Researcher: The target is a DUF5615 domain-containing protein from Chloroflexota: MSLRLYLDDCAFSHVLRRLLREAGHDVETPADVVPPLTGKTDLAHWLHAKAVGRVILTRNPKDFEALHTQDPVHSGVLAIDLDNDPTRDMHHRDVVRAIANLEATGVTIAGGFWSLNSYRW

The starting antibody Fv, numbered sequentially along each chain, is: VH: EVQLVESGGGLVQPGGSLRLSCAASGFTERYYIMHWVRQAPGKGLEWVASIINFDDSTYYADSVKGRFTISADTSKNTAYLQMNSLRAEDTAVYYCARIDLMNSPGPPDYLDYWGQGTLVTVSS VL: DIQMTQSPSSLSASVGDRVTITCRASQSVSNYLAWYQQKPGKAPKLLIYSYSTLASGVPSRFSGSRSGTDFTLTISSLQPEDFATYYCQQKDLGSLKFTFGQGTKVEIK

Folding the sequences together gives this model.
Amino acid sequence: MSLRLYLDDCAFSHVLRRLLREAGHDVETPADVVPPLTGKTDLAHWLHAKAVGRVILTRNPKDFEALHTQDPVHSGVLAIDLDNDPTRDMHHRDVVRAIANLEATGVTIAGGFWSLNSYRW
Amino acid sequence: EVQLVESGGGLVQPGGSLRLSCAASGFTERYYIMHWVRQAPGKGLEWVASIINFDDSTYYADSVKGRFTISADTSKNTAYLQMNSLRAEDTAVYYCARIDLMNSPGPPDYLDYWGQGTLVTVSS
Amino acid sequence: DIQMTQSPSSLSASVGDRVTITCRASQSVSNYLAWYQQKPGKAPKLLIYSYSTLASGVPSRFSGSRSGTDFTLTISSLQPEDFATYYCQQKDLGSLKFTFGQGTKVEIK
């Protein structure tokens, strides 16, 4: 399956973007927006992703979880949580695999706040 | 009592320019998408342009791209449509429409609030 | 680009009739479809969003449904105030463009 993703600034990596696109996802970054959203607030990324119907991928879940609780009407949030043990942090291939595992469950991603760490199998 | 009021329509020669305004009042939400939709006499609705007010992202129909510019002045609660290189086929009633990005009941894929329109006539 | 084709272009019906208007997408689309009502000399009014959800204040005689690329607006019992032109509209998530169907004029006999 493929998702329409929006990577926030903290999730952006040239390698991660490439791997996600190779997996078939339609990936937008803050730099792809006109005018660019690079370096803008989490609220700016949230409002943009809502407006264009993209699923947010973030490594900074706290602010997006708060926004989700306030307003659950969106295309979905995929969160990458940092572990207290850095050797357990998700690498780019782990992120791509976790997204594929989440998709394989058949859940409706829209309106949800999803921890990708729970889908590392 | 939310309201959208268009202005700036009128008669213009082909190749000319007009600037339309859409003044919003009574809205409490800070973040929204503003649209322009036009309707030629006796014809259907045609989407023209959109702007996301917080980041000024803009989107245009192919028929107007390069000729029309949508903009917004959030401090005046007003959106604009600058129309250049006007053609006879641009003759229409121009509506502004709006959807709020926060606390709306559904995704921002529909046009919730509409103004009453302003007529633009492009004629020799 | 995705085109939306409405049928019929016009219809005449009596008060109390069940009226069905179809909007067909030229290719597979998302659930992002809305229906609008427009009366002569007036701006359009939102009836339905997300193909089946009634907008606030819209009478329950209006309903929307989907089958594949066909989206349907149904008026279960036509009323005199339902004389209007009806438009479907979708948002293309790839291009972010909005597209309207060409409209269906409903005339009350």
């Amino acid at each position: 399956m493929s998702l329409r993703l929006y990577l926030d600034d903290c999730a952006f990596s040239h390698v991660l973007r490439r791997l996600l696109r190779e997996a078939g996802h339609d990936v937008e970054t803050p730099a792809d927006v006109v005018p660019p959203l690079t370096g803008k607030t989490d609220l700016a990324h949230w409002l943009h992703a809502k407006a264009v119907g993209r699923v947010i991928l973030t490594r900074n879940p706290k602010d997006f979880e708060a926004l989700h609780t306030q307003d659950p009407v969106h295309s979905g949030v995929l969160a990458i949580d940092l572990d207290n043990d850095p050797t357990r942090d998700m690498h780019h291939r782990d992120v791509v695999r976790a997204i594929a595992n989440l998709e394989a469950t058949g859940v409706t991603i829209a309106g949800g706040f999803w921890s990708l760490n729970s889908y590392r199998w | 009592e939310v309201q959208l009021v268009e202005s700036g329509g009128g008669l213009v020669q082909p190749g000319g320019s007009l600037r339309l305004s859409c003044a919003a009042s009574g809205f409490t939400e800070r973040y929204y998408i503003m649209h322009w939709v036009r309707q030629a006499p006796g014809k259907g609705l045609e989407w023209v342009a959109s702007i996301i007010n917080f980041d000024d992202s803009t989107y245009y129909a192919d028929s107007v791209k390069g000729r029309f510019t949508i903009s917004a002045d959030t401090s005046k609660n007003t959106a604009y449509l600058q129309m250049n290189s006007l053609r006879a086929e641009d003759t229409a009633v121009y509506y502004c429409a709006r959807i709020d990005l926060m606390n709306s009941p559904g995704p921002p894929d529909y046009l919730d609030y509409w103004g009453q329109g302003t007529l633009v006539t492009v004629s020799s | 680009d995705i085109q939306m084709t409405q049928s019929p272009s016009s219809l005449s019906a009596s008060v109390g009739d069940r009226v069905t208007i179809t909007c067909r997408a030229s290719q597979s689309v998302s659930n992002y479809l809305a229906w609008y009502q427009q009366k002569p000399g007036k701006a359009p009014k939102l009836l339905i969003y997300s193909y089946s959800t009634l907008a606030s204040g819209v009478p329950s005689r209006f309903s929307g449904s989907r089958s594949g690329t066909d989206f349907t607006l149904t008026i279960s019992s036509l009323q005199p105030e339902d004389f209007a032109t009806y438009y479907c509209q979708q948002k293309d998530l790839g291009s972010l463009k909005f597209t309207f169907g060409q409209g269906t004029k409903v005339e009350i006999k």

Modeller: All structures and changes in binding here are computed predictions, not laboratory measurements.

Researcher: What does VH Ile33Phe do in the first round?

Modeller: Ile33, in CDR-H1, rests against Ala51 in a target helix. The variant is far less likely to bind, by the model, and has no reliable pose. Alanine lets the antibody come very close, probably leaving no room for a ring.

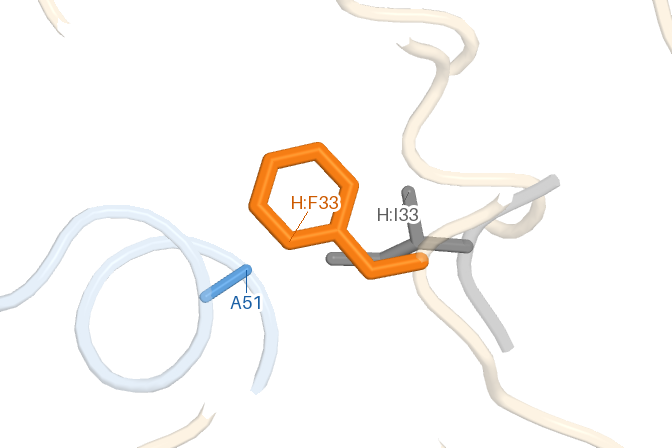
VH Ile33Phe beside target Ala51, with the old side chain gray, the new one orange and target residues blue. Throughout, dashed lines are the polar contacts of just the one model drawn; the text goes by what most predictions agree on, which may be fewer bonds.

Researcher: What about VH Tyr31His + Ile33Tyr?

Modeller: Tyr31 covers target Leu43 and Leu47, while Ile33 meets Ala51. The pair is predicted to bind much more weakly, with no dependable placement. Another ring at 33 may crowd the helix, and histidine offers the leucines less nonpolar surface, but the effects cannot be separated.

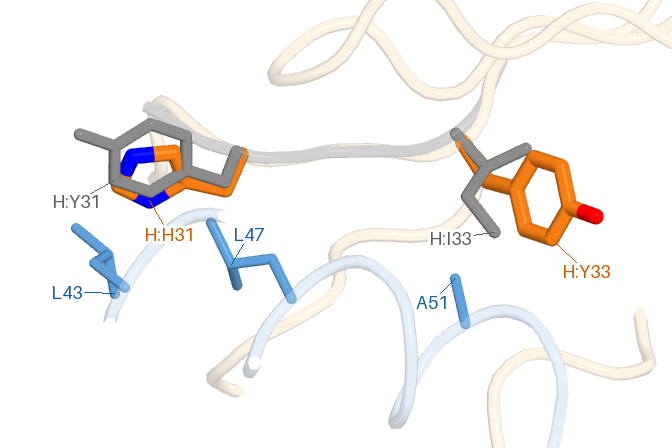
VH Tyr31His + Ile33Tyr with target Leu43, Leu47 and Ala51.

Researcher: And VL Leu93Ser + Ser95Thr, in CDR-L3?

Modeller: Leu93 lies against target Arg4 and hydrogen-bonds to it through the backbone; Ser95 has no consistent partner. This design is predicted to bind more tightly and becomes the template. Ser93 keeps both interactions, while Thr95 and VL Gly94 form backbone-to-backbone hydrogen bonds with target Val52. VL Lys91 shifts its bond from the backbone of Ala51 to that of Val52, and VH Phe54 gains contact with Leu43. The loop seems to seat better, though neither mutation can take the credit alone.

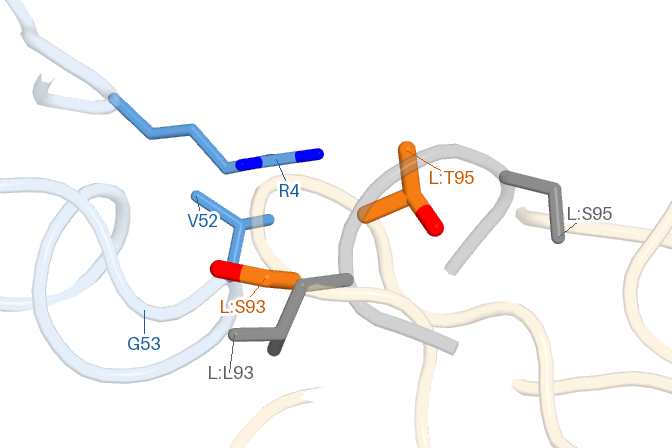
VL Leu93Ser + Ser95Thr with target Arg4, Val52 and Gly53.

Researcher: How does VL Thr95Asn compare?

Modeller: Thr95 pairs its backbone with target Val52. Predicted binding is about the same, so the template stays. Asn95 keeps that bond, although VH Phe54 loses touch with Leu43. A main-chain interaction can plausibly accommodate either small polar side chain.

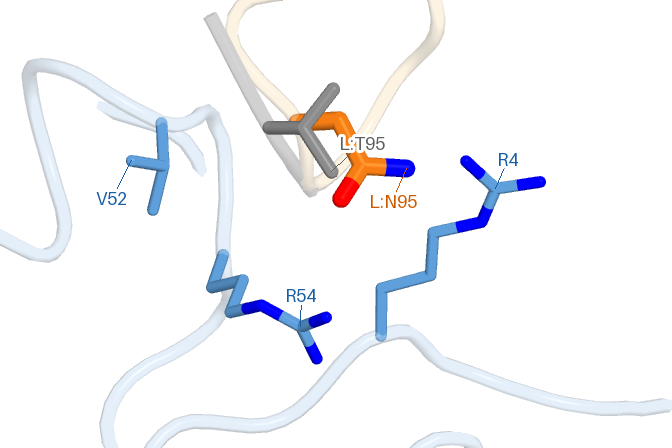
VL Thr95Asn with target Arg4, Val52 and Arg54.

Researcher: What happens with VL Lys91Phe?

Modeller: Lys91 donates a hydrogen bond to the backbone of target Val52. The model finds the variant far less likely to bind and cannot place it with confidence. Carbonyls near a helix end suit a positive amine, whereas phenylalanine has no side-chain donor, which probably explains the loss.

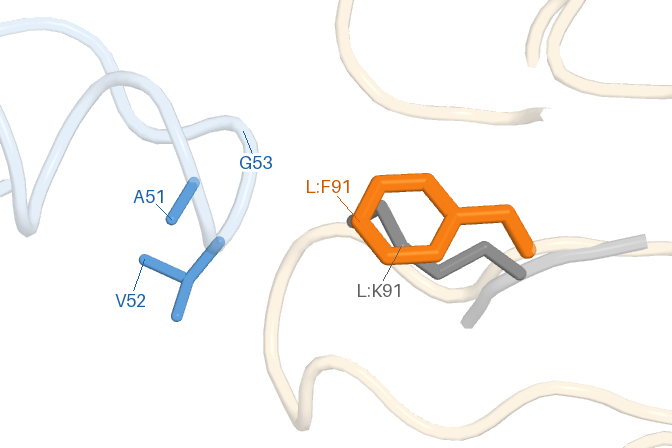
VL Lys91Phe, laid onto the template's pose, with target Ala51, Val52 and Gly53.

Researcher: And VH Pro107Leu + VL Lys91Arg?

Modeller: Pro107, in CDR-H3, only grazes target Val73, and Lys91 bonds to Val52. Binding is predicted to be much weaker, with no settled pose. Arginine keeps the charge, but its broader tip may not fit; losing proline could also loosen CDR-H3. Either could be responsible.

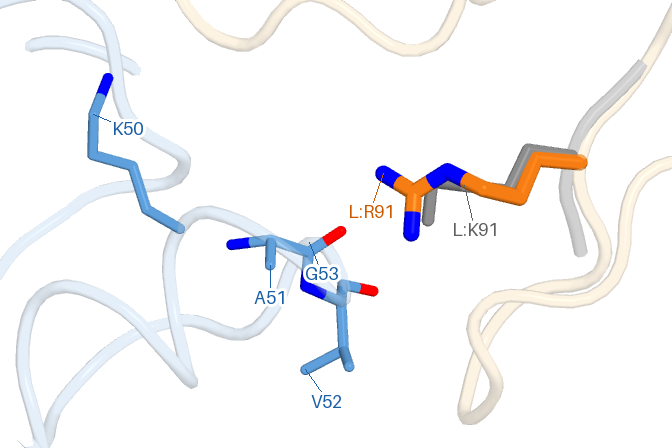
VL Lys91Arg, laid onto the template's pose, with target Lys50, Ala51, Val52 and Gly53.

Researcher: How does VH Tyr31Val + VL Lys91Phe fare?

Modeller: Tyr31 spans target Leu43 and Leu47, and Lys91 holds the Val52 backbone. This combination is far less likely to bind, by the model, and lacks a credible pose. Lys91Phe does that much by itself, so we learn little about valine at 31.

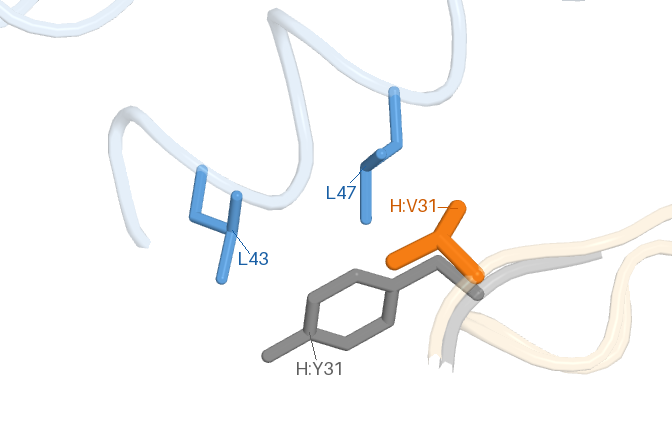
VH Tyr31Val, laid onto the template's pose, with target Leu43 and Leu47.

Researcher: What about VH Leu101Trp?

Modeller: Leu101, in CDR-H3, nestles against target Leu47 and Ala51 and makes a backbone hydrogen bond to Lys50. The variant is predicted to bind far more weakly, and its position is unresolved. Tryptophan is probably too large for this closely fitted spot.

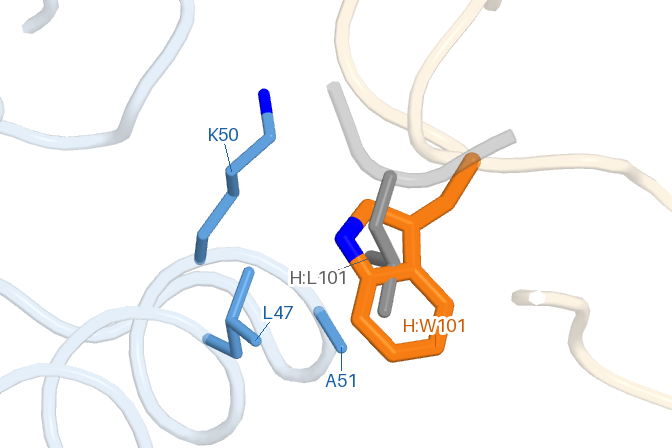
VH Leu101Trp with target Leu47, Lys50 and Ala51.

Researcher: What comes of VH Met102Ala + VL Ser93Thr?

Modeller: Met102 reaches target Leu47 and Asp71; Ser93 contacts Arg4. The model rates this pair much less likely to bind and gives no trustworthy complex. Alanine probably leaves Leu47 less covered, and threonine's branching might disturb CDR-L3, but neither is isolated.

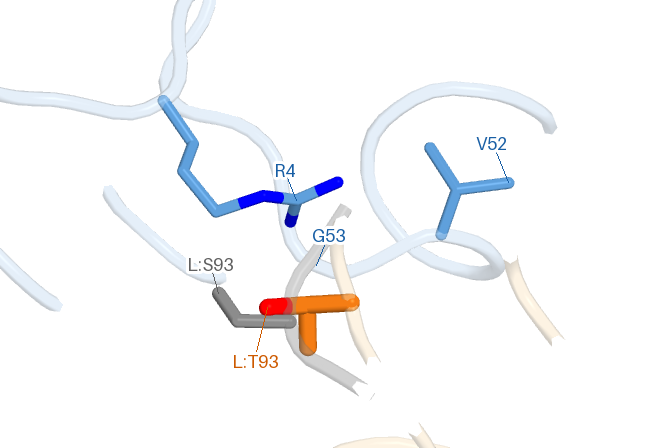
VL Ser93Thr with target Arg4, Val52 and Gly53.

Researcher: And VH Ile52Leu + VL Ser93Ala?

Modeller: Ile52, in CDR-H2, touches target Ala51, while Ser93 lies against Arg4 with a backbone hydrogen bond. Predicted binding is essentially unchanged, and the template stands. Leu52 and Ala93 keep all those contacts. Leucine matches isoleucine in size and hydrophobicity, and the serine hydroxyl appears dispensable.

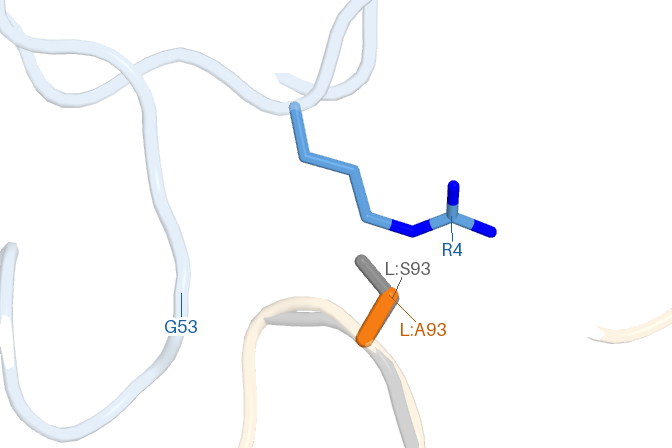
VL Ser93Ala with target Arg4 and Gly53.

Researcher: What does VL Thr95Phe do?

Modeller: Thr95 meets target Val52 backbone to backbone. With phenylalanine the design is predicted to bind much more weakly, and no convincing pose emerges. Since serine, threonine and asparagine all allow docking, the ring probably keeps the loop from approaching the target.

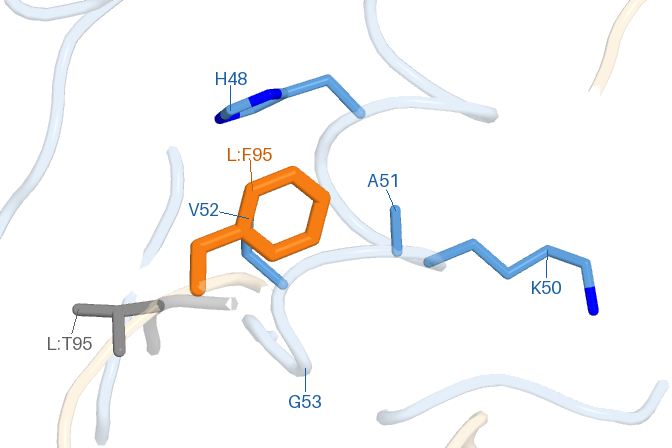
VL Thr95Phe, laid onto the template's pose, with target His48, Lys50, Ala51, Val52 and Gly53.

Researcher: How about VH Pro105Lys?

Modeller: Pro105, in CDR-H3, just brushes target Val73. The design is about as likely to bind, by the model, so the mutation is not kept. Lys105 finds no lasting partner, and VH Phe54 loses its Leu43 contact. The lysine probably points into solvent at little cost.

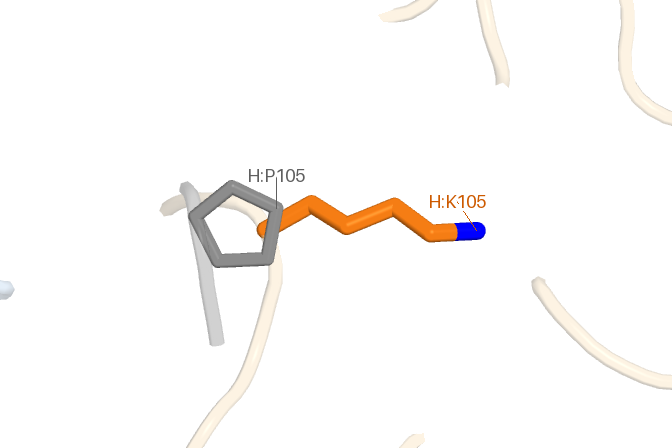
VH Pro105Lys, with no target residue near enough to draw.

Researcher: And VH Phe54Glu?

Modeller: Phe54, in CDR-H2, lies across target Leu43, Ala44 and Leu47. Predicted binding hardly moves, and the template remains. Glu54 retains only Leu47. The lost contacts do not explain this tolerance; perhaps the position is exposed enough for the charge to stay in water.

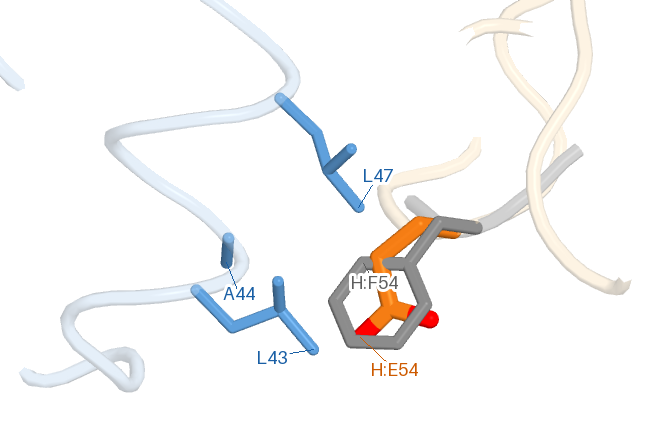
VH Phe54Glu with target Leu43, Ala44 and Leu47.

Researcher: What about VH Pro105Phe + VL Lys91Phe?

Modeller: Pro105 skims target Val73, and Lys91 bonds to the Val52 backbone. The pair is far less likely to bind, by the model, with no reliable docking. Lys91Phe is enough to account for that, leaving the effect of Phe105 unknown.

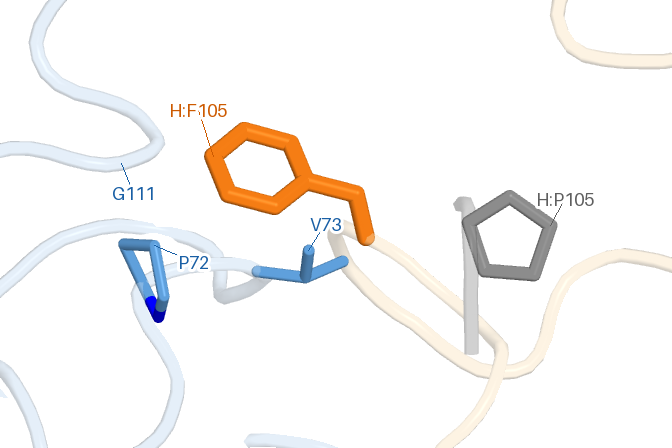
VH Pro105Phe, laid onto the template's pose, with target Pro72, Val73 and Gly111.

Researcher: How does VH Ile52Thr turn out?

Modeller: Ile52 sits against target Ala51. The variant is predicted to bind far more weakly, and its placement is uncertain. Threonine is shorter and polar, so it probably cannot supply the nonpolar cover that isoleucine and leucine both give.

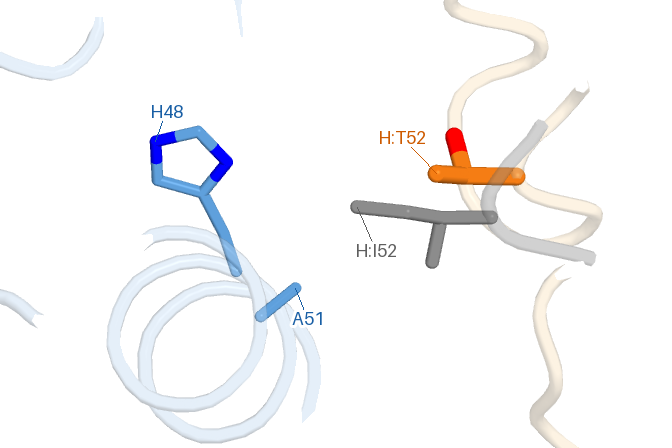
VH Ile52Thr with target His48 and Ala51.

Researcher: And VH Asp55Ile?

Modeller: Asp55, in CDR-H2, rests against Leu37 in a target loop. This variant is predicted to bind much more tightly and becomes the template. Ile55 keeps Leu37 and also reaches Ala44 and His48 on the helix. The gain probably comes from replacing a carboxylate, which is costly to shield from water, with a hydrophobic side chain that bridges loop and helix.

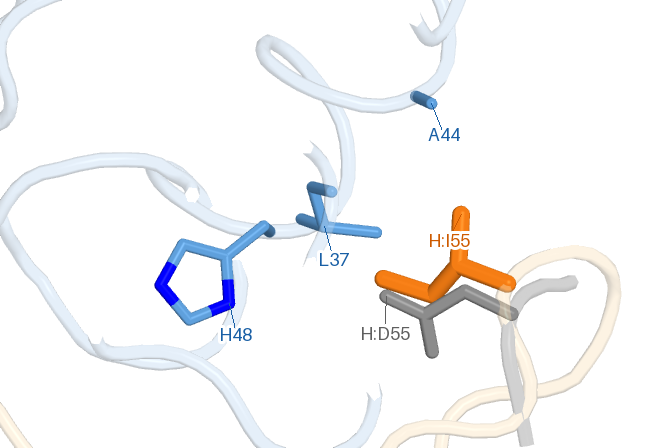
VH Asp55Ile with target Leu37, Ala44 and His48.

Researcher: Which design is best overall?

Modeller: The one carrying VH Asp55Ile + VL Leu93Ser + VL Ser95Thr. It has a confidently modelled interface and is predicted to bind far more tightly than the starting antibody.

Its sequence is: VH: EVQLVESGGGLVQPGGSLRLSCAASGFTERYYIMHWVRQAPGKGLEWVASIINFIDSTYYADSVKGRFTISADTSKNTAYLQMNSLRAEDTAVYYCARIDLMNSPGPPDYLDYWGQGTLVTVSS VL: DIQMTQSPSSLSASVGDRVTITCRASQSVSNYLAWYQQKPGKAPKLLIYSYSTLASGVPSRFSGSRSGTDFTLTISSLQPEDFATYYCQQKDSGTLKFTFGQGTKVEIK

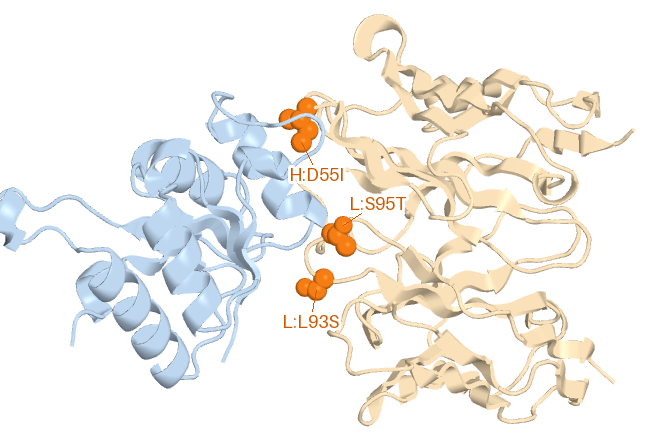
The final complex, with the target pale blue, the antibody pale orange and side chains that differ from the start as orange spheres.

Researcher: What does this target want from a binder?

Modeller: The predictions favor close nonpolar cover of the target helix from Leu43 to Ala51. That means medium aliphatic side chains at VH 33, 52 and 101 around Ala51, and isoleucine at VH 55 between Leu37, Ala44 and His48. VH Tyr31 and Met102 also cover Leu47 and seem worth keeping, although neither is changed alone.

Around the helix end, they favor hydrogen bonds to the target backbone: VL Lys91, Gly94 and Thr95 all engage Val52, with a small polar residue suiting 95. Serine or alanine serves at VL 93 beside Arg4, while VH 54 tolerates glutamate and VH 105 lysine.

The changes to avoid, by the model, are bulky rings at VH 33, VH 101, VL 91 or VL 95, and a short polar side chain at VH 52.